Student: The target is ribosomal RNA small subunit methyltransferase A from Lawsonia intracellularis.

Target sequence: MDQTFRPKKSLGQHFLKDTAIAYRIVKLLDIHEGENIFEIGPGQGALTRHIYGYNPGQLLLVEKDSCWVDYHSSVKQQNVSKVTIHHLDALKFSWETLCGSWKVISNLPYNVGSALIWDIVSRVQSMSRAVFMVQKEVADRLCACPGTKSYGVLSVWVQSFAKVEWGFIVKPHSFYPQPKVDSAIVTLYPKPREEQPKNSKTFAWIIKQCFQHRRKQMQSILRKIGFLNYYESLERIGISPSARPESLSNQLFQQLSQEFLLQLIDFPKKT

Starting minibinder: MKRFKMDKSFDKKIRKIQRKIYKLFESDDDSPPSMFDEKFDKKLDKLAKKLQKLVDRLKREEKKKR

This is the structural model for those sequences.
């Protein structure tokens, strides 16, 4: 084995070298013995070594880099009943195949972090908690409140599936190679199913349409996408026709998407 | 301001497009959309544009009645 594994730029690898920070990150996941843990991109195992200390029931690793797959396959760990390593792109993982309850953790690659979080919150129905390290800009978007500069499609989507808790900043000097920007830790707590979007395809499309025109009023946007009778729907929901997408909560977008879906079937509706 | 009133010809055309959009949302695949599903988004955008054109034509015909 090469004595020094080198990060690959094509994979966006920045390895956390600060042991105390790795410990803090893993502690946020609140692992109890026997629980199932999914780690995306373990790399050198900076987080992985701390995870082993909690004796999880299962540890599933997804790693794109064959060198790190080989490394983790060769490493022995005590008191973990099952360690499974998948050599594949995490964007291609079949999240729907996970059975049981899972806690998810990752030092996410900066180039795909948003897309991975998007998929995880909506597809991993059995997730009980997630802890992600991302670029600070991505963390700002995940945590953003309505009316703020960072509030957008990612904010609305992720917050509809999970409560997002901002953690702490990690400076570039904690990594090798050093990234150009700060990193931040976020913790995601999945919402009860009844609070999540009822039709995620309709919801995703509606919020994408709205935020393509974030400087326009809702009445203009809804008219443009053929949302017939939108005025009645806005009044029922309590949205001003002059409101802009950036001012609307994720709950309001969920209600709006349901109104749109119902309009597609029953226009005009029988009552 | 509720102003949507159409003749039966426009109503039928609008409903046809709306049913196509609905079928895309209600497909047998229950999987949530990925962040960047270009094929799905393109299909929806095309149907939404058709719907917008019909709505625009309705607005022009309402103006001509004045």
């Amino acid at each position: 084995m090469d004595q020094t594994f080198r990060p690959k730029k094509s994979l966006g690898q920045h390895f956390l070298k600060d042991t105390a920070i790795a410990y803090r990150i893993v502690k946020l996941l609140d692992i109890h013995e026997g629980e199932n843990i999914f780690e995306i991109g373990p790399g050198q195992g900076a987080l992985t070594r701390h995870i082993y200390g909690y004796n999880p029931g299962q540890l599933l690793l997804v790693e794109k880099d064959s060198c790190w797959v080989d490394y983790h396959s060769s490493v022995k760990q005590q008191n973990v009943s099952k360690v499974t390593i998948h050599h594949l792109d995490a964007l291609k993982f079949s999240w729907e195949t996970l059975c049981g309850s899972w806690k998810v953790i990752s030092n996410l690659p900066y180039n795909v972090g948003s897309a991975l979080i998007w998929d995880i919150v909506s597809r991993v129905q059995s997730m009980s908690r997630a802890v992600f390290m991302v670029q600070k800009e991505v963390a700002d978007r995940l945590c953003a409140c309505p009316g703020t500069k960072s509030y957008g499609v990612l904010s609305v989507w992720v917050q509809s599936f999970a409560k997002v808790e901002w953690g702490f900043i990690v400076k570039p000097h904690s990594f090798y190679p050093q990234p150009k920007v700060d990193s931040a830790i976020v913790t995601l707590y999945p919402k009860p199913r009844e609070e999540q979007p009822k039709n995620s395809k309709t919801f995703a499309w509606i919020i994408k349409q709205c935020f393509q025109h974030r400087r326009k009023q809702m009445q203009s946007i809804l008219r443009k996408i053929g949302f017939l009778n939108y005025y009645e729907s806005l009044e029922r929901i309590g949205i001003s026709p002059s409101a802009r997408p950036e001012s609307l909560s994720n709950q309001l977008f969920q209600q709006l998407s349901q109104e749109f879906l119902l309009q597609l079937i029953d226009f005009p509706k029988k009552t | 301001m509720k102003r949507f009133k159409m003749d039966k010809s426009f109503d039928k055309k609008i409903r046809k497009i709306q049913r196509k959009i609905y079928k895309l949302f209600e497909s047998d695949d229950d999987s949530p959309p990925s962040m960047f599903d270009e094929k799905f988004d393109k299909k929806l955008d095309k149907l939404a544009k058709k719907l917008q054109k019909l709505v625009d034509r309705l607005k022009r015909e309402e103006k001509k009645k004045r």

Tutor: Every structure and every effect on binding here is computed, a judgment drawn from a predicted interface rather than a measurement.

Student: The first round swaps the binder's leucine 24 to methionine, serine 31 to proline, aspartate 41 to asparagine and leucine 51 to isoleucine. How does it fare?

Tutor: It is disfavored by the calculation, so the starting design remains the incumbent. Neutral Asn41 gives up a salt bridge to target Lys208, and binder Ser27 and Asp29 lose hydrogen bonds to target Lys201. Those losses may outweigh Pro31's new contact with target Arg123. Ile51 rests on target Gly226 just as leucine does.

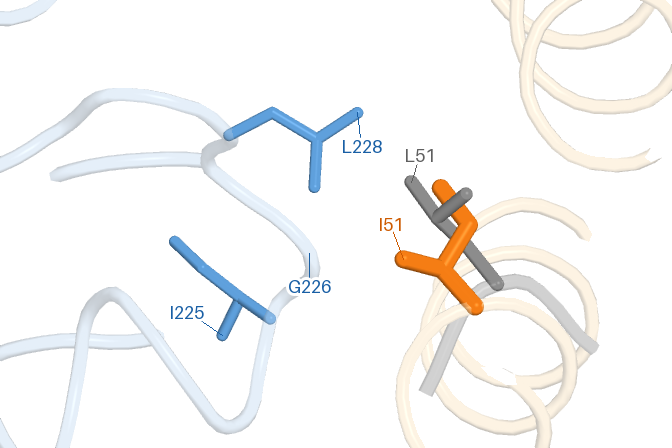
Leucine 51 to isoleucine near target Ile225, Gly226 and Leu228, with the old side chain gray, the new one orange and the target's residues blue. Dashes in these pictures mark polar contacts in a single prediction; the description keeps to bonds found in a majority of the models.

Student: What about glutamine 18 to phenylalanine, leucine 24 to tryptophan and proline 32 to glutamate?

Tutor: That comes out behind in the prediction, although both new rings add contacts. In the binder's loop, Glu32 gains a hydrogen bond to target Ser200 but loses proline's contact with target Ser122 and its backbone bond to target Arg123. The loop may sit less well as a result.

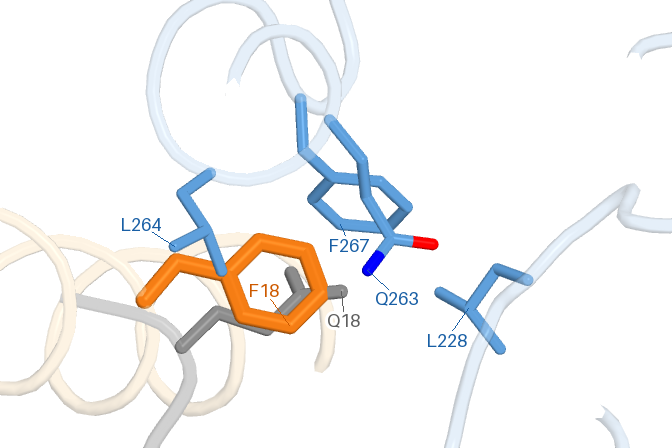
Glutamine 18 to phenylalanine, with target Leu228, Gln263, Leu264 and Phe267.

Student: Next are methionine 6 to histidine, isoleucine 14 to tryptophan, phenylalanine 25 to glutamate and phenylalanine 40 to glutamate.

Tutor: The set is computed to be unfavorable. Phe25, on the binder's first helix, lies against the target's Trp205, Phe260 and Leu264. Glutamate leaves them and hydrogen bonds to target Lys201 and Thr202. A charge beside that greasy patch could be costly, though three other swaps come with it.

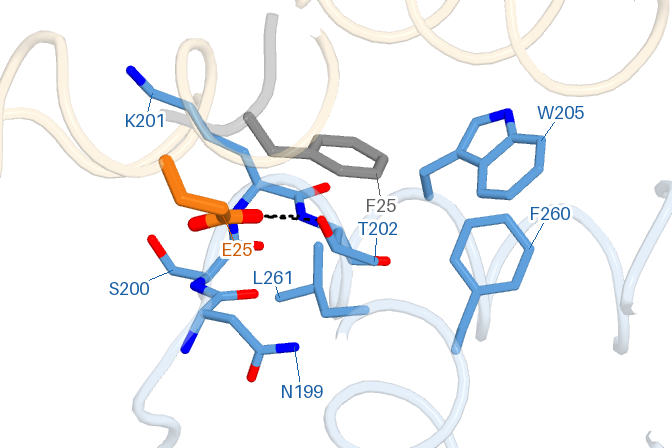
Phenylalanine 25 to glutamate, with target Lys201, Thr202, Trp205 and Phe260.

Student: And proline 32 to leucine, aspartate 41 to asparagine and glutamine 52 to arginine?

Tutor: The calculation disfavors them. The salt bridge to target Lys208 goes again, and the loop loses backbone bonds from position 32 to target Arg123 and from Pro33 to target Trp118. Arg52 also sets a positive charge against target Lys224. Any of these could contribute.

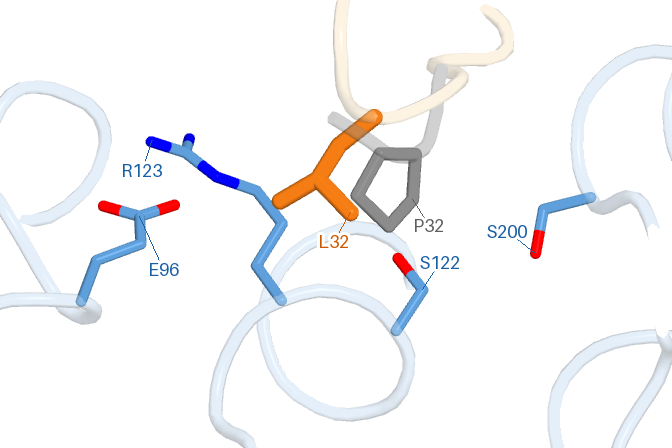
Proline 32 to leucine, with target Ser122, Arg123 and Ser200.

Student: How about methionine 1 to glutamate, leucine 24 to phenylalanine, phenylalanine 25 to tyrosine and aspartate 45 to glutamate?

Tutor: This round also falls behind in the prediction. Tyr25 loses touch with target Trp205 and Phe260, perhaps because its hydroxyl suits them poorly. On the second helix, the longer Glu45 drops aspartate's hydrogen bonds to target Trp205 and Gln209. Glu1 and Phe24 make no lasting contact.

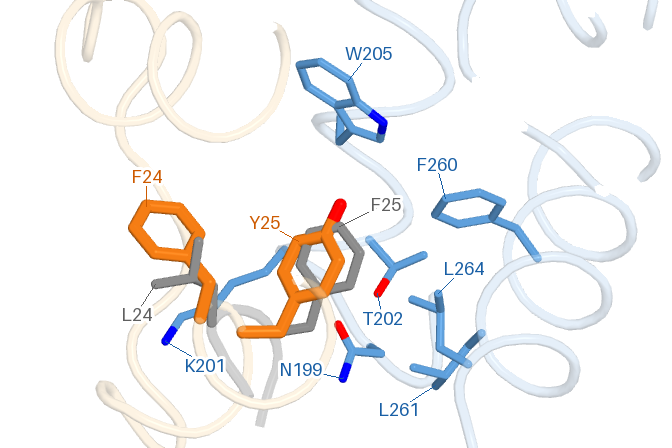
Phenylalanine 25 to tyrosine and leucine 24 to phenylalanine, with target Lys201, Trp205 and Phe260.

Student: What does leucine 44 to serine do alone?

Tutor: The calculation sees little difference, and the incumbent stays. Serine still touches target Trp205 and adds a hydrogen bond to it, which may offset the smaller nonpolar surface.

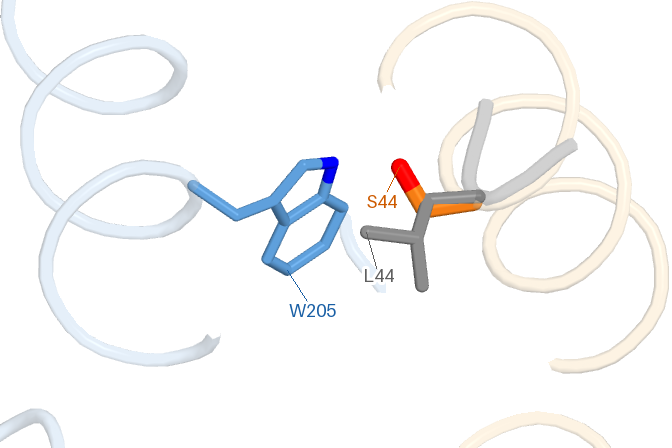
Leucine 44 to serine beside target Trp205.

Student: And methionine 35 to phenylalanine?

Tutor: That swap is computed to be unfavorable. Met35, in the binder's loop, nestles against target Ser114, Ala115 and Trp118 while its backbone bonds to target Lys208. Phenylalanine loses Ser114 and the bond, suggesting that a rigid ring shifts the backbone.

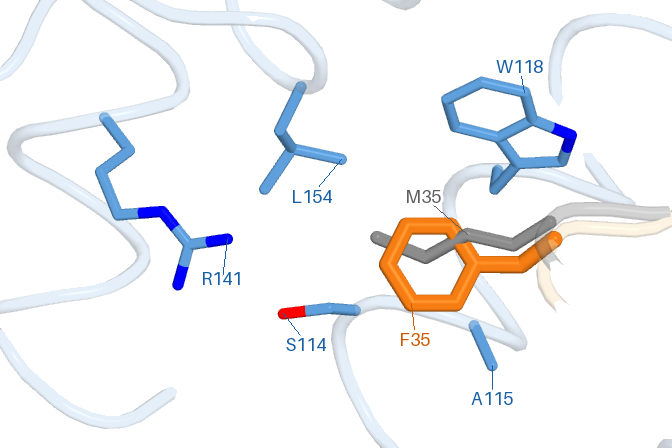
Methionine 35 to phenylalanine, with target Ser114, Ala115 and Trp118.

Student: What about phenylalanine 40 to asparagine?

Tutor: It comes out ahead in the prediction and becomes the incumbent. Phe40 leans on target Lys201, whereas Asn40 has no steady partner. Farther along the second helix, Ala48 now meets target Ile225 and Val55 meets target Leu228. Removing the ring may let that helix settle closer.

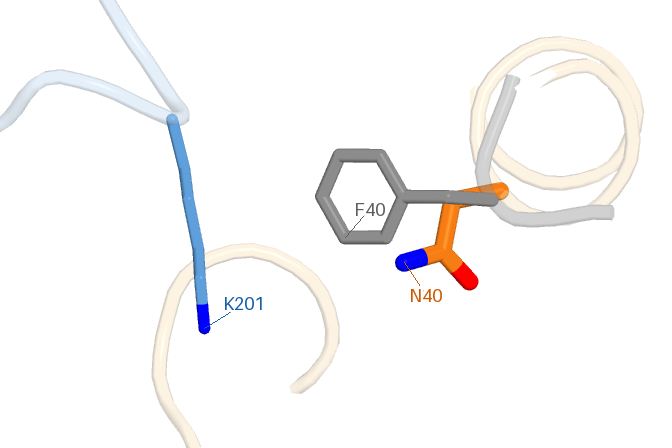
Phenylalanine 40 to asparagine near target Lys201.

Student: Now serine 31 to glutamine, aspartate 45 to asparagine and glutamine 52 to alanine?

Tutor: The calculation favors these, and all three carry forward. Asn45 keeps the bonds to target Trp205 and Gln209, Ala52 still touches target Lys224, and Gln31 only grazes the surface. Binder Lys59 no longer sits near the like charge of target Arg223, but that also happens in losing rounds, so the contacts leave the gain unexplained.

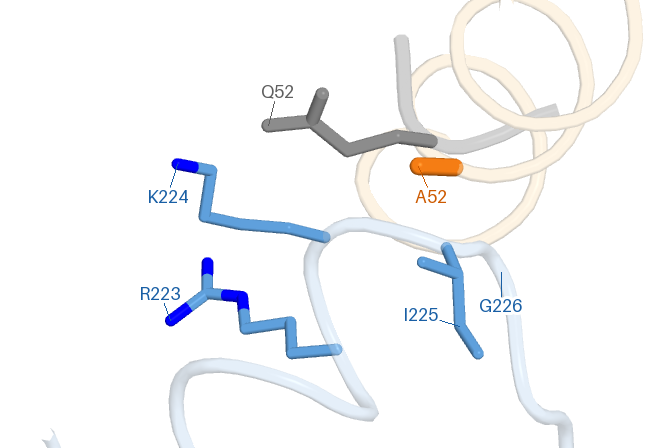
Glutamine 52 to alanine, with target Arg223, Lys224, Ile225 and Gly226.

Student: Then come glutamine 18 to asparagine, tyrosine 22 to tryptophan, phenylalanine 25 to tyrosine and valine 55 to alanine.

Tutor: They come out far behind in the prediction. Trp22 loses target Leu264, Tyr25 again loses target Trp205 and Phe260, and Ala55 scarcely reaches target Leu228. The salt bridge from binder Asp56 to target Arg223 also disappears. Loosening both helices at once plausibly explains the size of the drop.

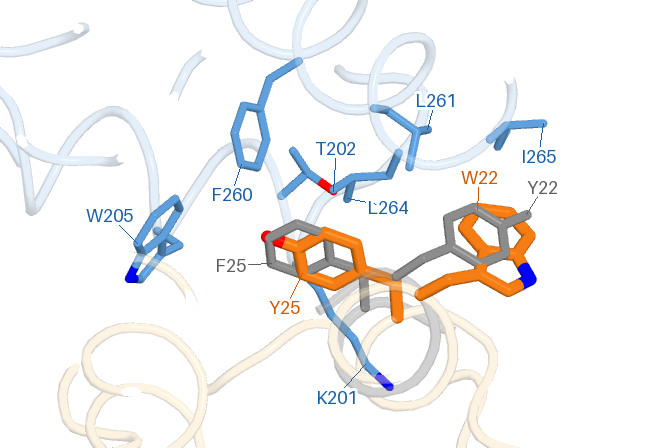
Phenylalanine 25 to tyrosine and tyrosine 22 to tryptophan, with target Trp205, Phe260, Leu261 and Leu264.

Student: What of arginine 3 to histidine, arginine 15 to glutamate, methionine 35 to leucine and alanine 52 to leucine?

Tutor: That combination is strongly disfavored by the calculation. Glu15 loses arginine's hydrogen bond to the backbone of target Phe267, and Leu52 shifts from target Lys224 to Arg223. Leu35 keeps methionine's contacts, and His3 has no steady ones. These modest changes don't readily account for so large a fall.

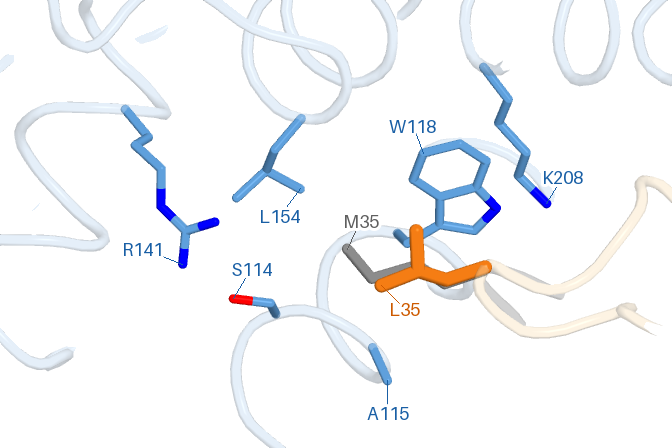
Methionine 35 to leucine, with target Ser114, Ala115, Trp118 and Lys208.

Student: And glutamine 18 to tryptophan, isoleucine 21 to methionine, glutamate 26 to threonine and proline 32 to tyrosine?

Tutor: Together they are computed to be favorable, giving a new incumbent. Trp18 reaches target Leu228, and flexible Met21 extends beyond target Leu264 to Trp205 and Phe260. Unlike glutamate or leucine there, Tyr32 preserves proline's contacts, while adding target Ser200 and a hydrogen bond to target Gln125. Binder Asp30 gains a salt bridge with target Arg123, and Thr26 makes little contact. Fuller packing and a better anchored loop may both help, but no swap can be credited alone.

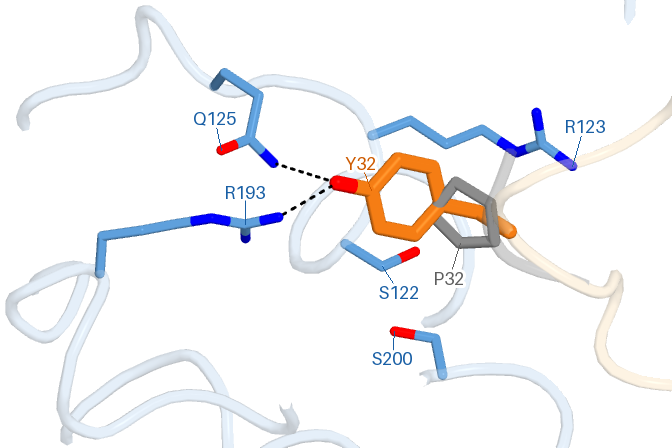
Proline 32 to tyrosine, with target Ser122, Arg123, Gln125 and Ser200.

Student: What happens with just phenylalanine 25 to valine?

Tutor: It comes out about level in the prediction, and Phe25 stays. Valine keeps the backbone bond to target Asn199 and the contact with target Lys201, but gives up the rest. So the ring is dispensable here, perhaps because Met21 now covers the same patch. Any trouble from glutamate or tyrosine may owe more to polarity than to lost packing.

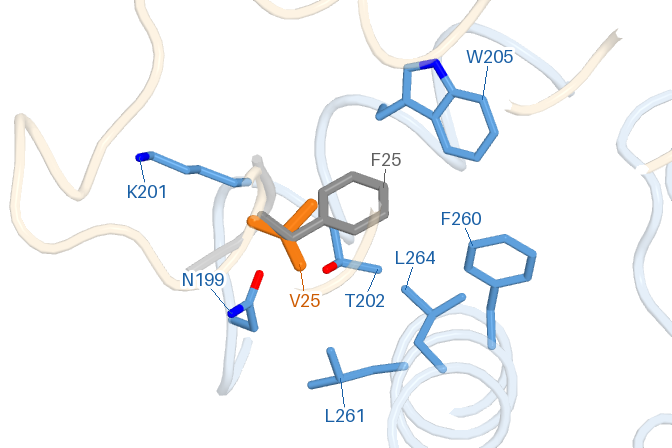
Phenylalanine 25 to valine, with target Asn199, Lys201, Trp205, Phe260 and Leu264.

Student: Next, methionine 21 to phenylalanine, serine 27 to isoleucine, aspartate 30 to asparagine and leucine 44 to methionine?

Tutor: The result is computed to be unfavorable. Phe21 and Met44 keep the same partners, so suspicion falls on the loop. Ile27 lacks serine's hydroxyl for bonding to target Lys201, and Asn30 loses both the salt bridge to target Arg123 and a backbone bond to target Lys201.

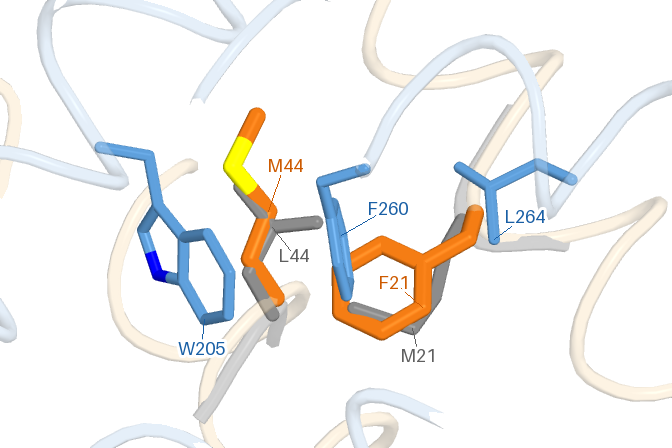
Methionine 21 to phenylalanine and leucine 44 to methionine, with target Trp205, Phe260 and Leu264.

Student: How does methionine 35 to alanine fare?

Tutor: The calculation is roughly indifferent, so Met35 remains. Alanine loses target Ser114, as phenylalanine does, but keeps the backbone bond to target Lys208. That suggests backbone placement matters more here than side-chain length.

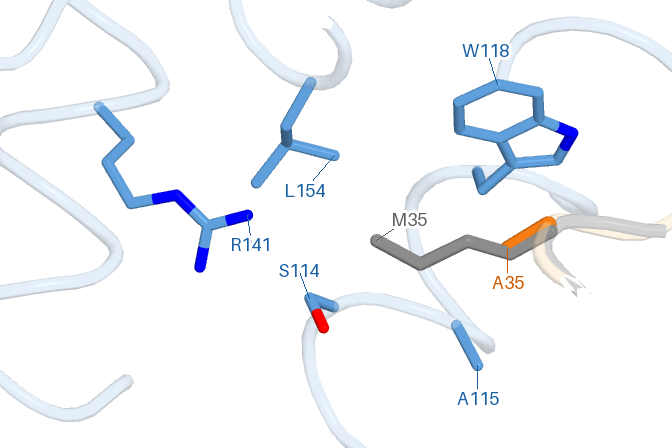
Methionine 35 to alanine, with target Ser114, Ala115 and Trp118.

Student: And tryptophan 18 to phenylalanine, serine 34 to glycine and methionine 35 to alanine together?

Tutor: They come out behind in the prediction. Phe18 trades target Leu228 for Phe267, the backbone bond to target Lys208 moves to Gly34, and binder Tyr32 loses its bond to target Gln125. Since Ala35 alone is tolerated, the smaller ring or a loop loosened by glycine is the likelier cause.

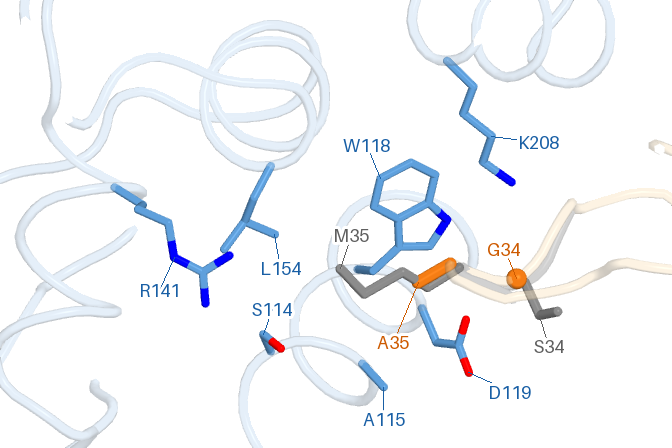
Methionine 35 to alanine and serine 34 to glycine, with target Ala115, Trp118 and Lys208.

Student: What about lysine 2 to tyrosine, leucine 24 to aspartate and phenylalanine 25 to glutamate?

Tutor: The calculation disfavors this heavily. Tyr2 finds target Tyr231 and Glu232, and Glu25 hydrogen bonds around target Thr202, but position 25 leaves the hydrophobic patch. Binder Trp18 and Tyr22 also lose target Leu228 and Ile265, respectively. As valine is tolerated at 25, the two adjacent acids may be unsettling the helix.

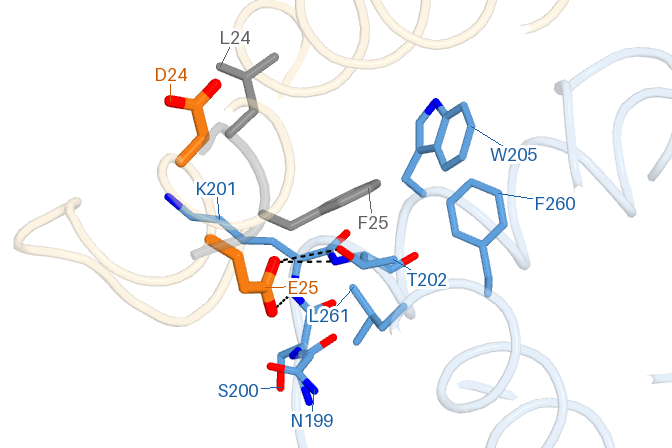
Phenylalanine 25 to glutamate and leucine 24 to aspartate, with target Asn199, Lys201, Thr202 and Trp205.

Student: Which design is best overall?

Tutor: The incumbent from round twelve, which comes out far ahead of the start with a confidently predicted interface. It carries Trp18, Met21, Thr26, Gln31, Tyr32, Asn40, Asn45 and Ala52.

Final sequence: MKRFKMDKSFDKKIRKIWRKMYKLFTSDDDQYPSMFDEKNDKKLNKLAKKLAKLVDRLKREEKKKR

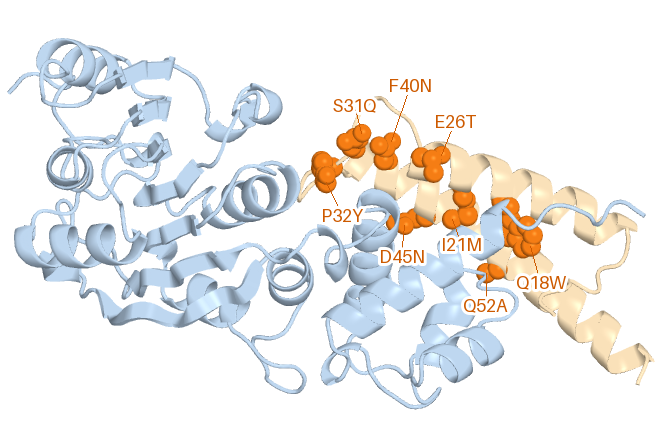
The final complex, with the target pale blue, the binder pale orange and side chains that differ from the start as orange spheres.

Student: So what does this target want from a binder?

Tutor: The predictions favor a first helix that covers target Trp205, Phe260, Leu264 and their neighbors with Trp18, Met21, Tyr22 and a nonpolar residue at 25. In the loop, they favor Ser27 and Asp30 bonding to target Lys201 and Arg123, Tyr32 reaching target Gln125, and backbone bonds from 33 and 35 to target Trp118 and Lys208. On the second helix, they favor Asp41 paired with target Lys208, a short polar side chain at 45 for target Trp205 and Gln209, a small residue at 52, and Val55 against target Leu228.

Alone, asparagine beats phenylalanine at 40, phenylalanine at 35 is disfavored, and smaller side chains are tolerated at 25, 35 and 44. The other preferences rest on modelled contacts and grouped swaps, so they are less certain. With that caution, the predictions argue against glutamate or tyrosine at 25, neutralizing Asp30 or Asp41, and adding contacts at the expense of the loop's hydrogen bonds.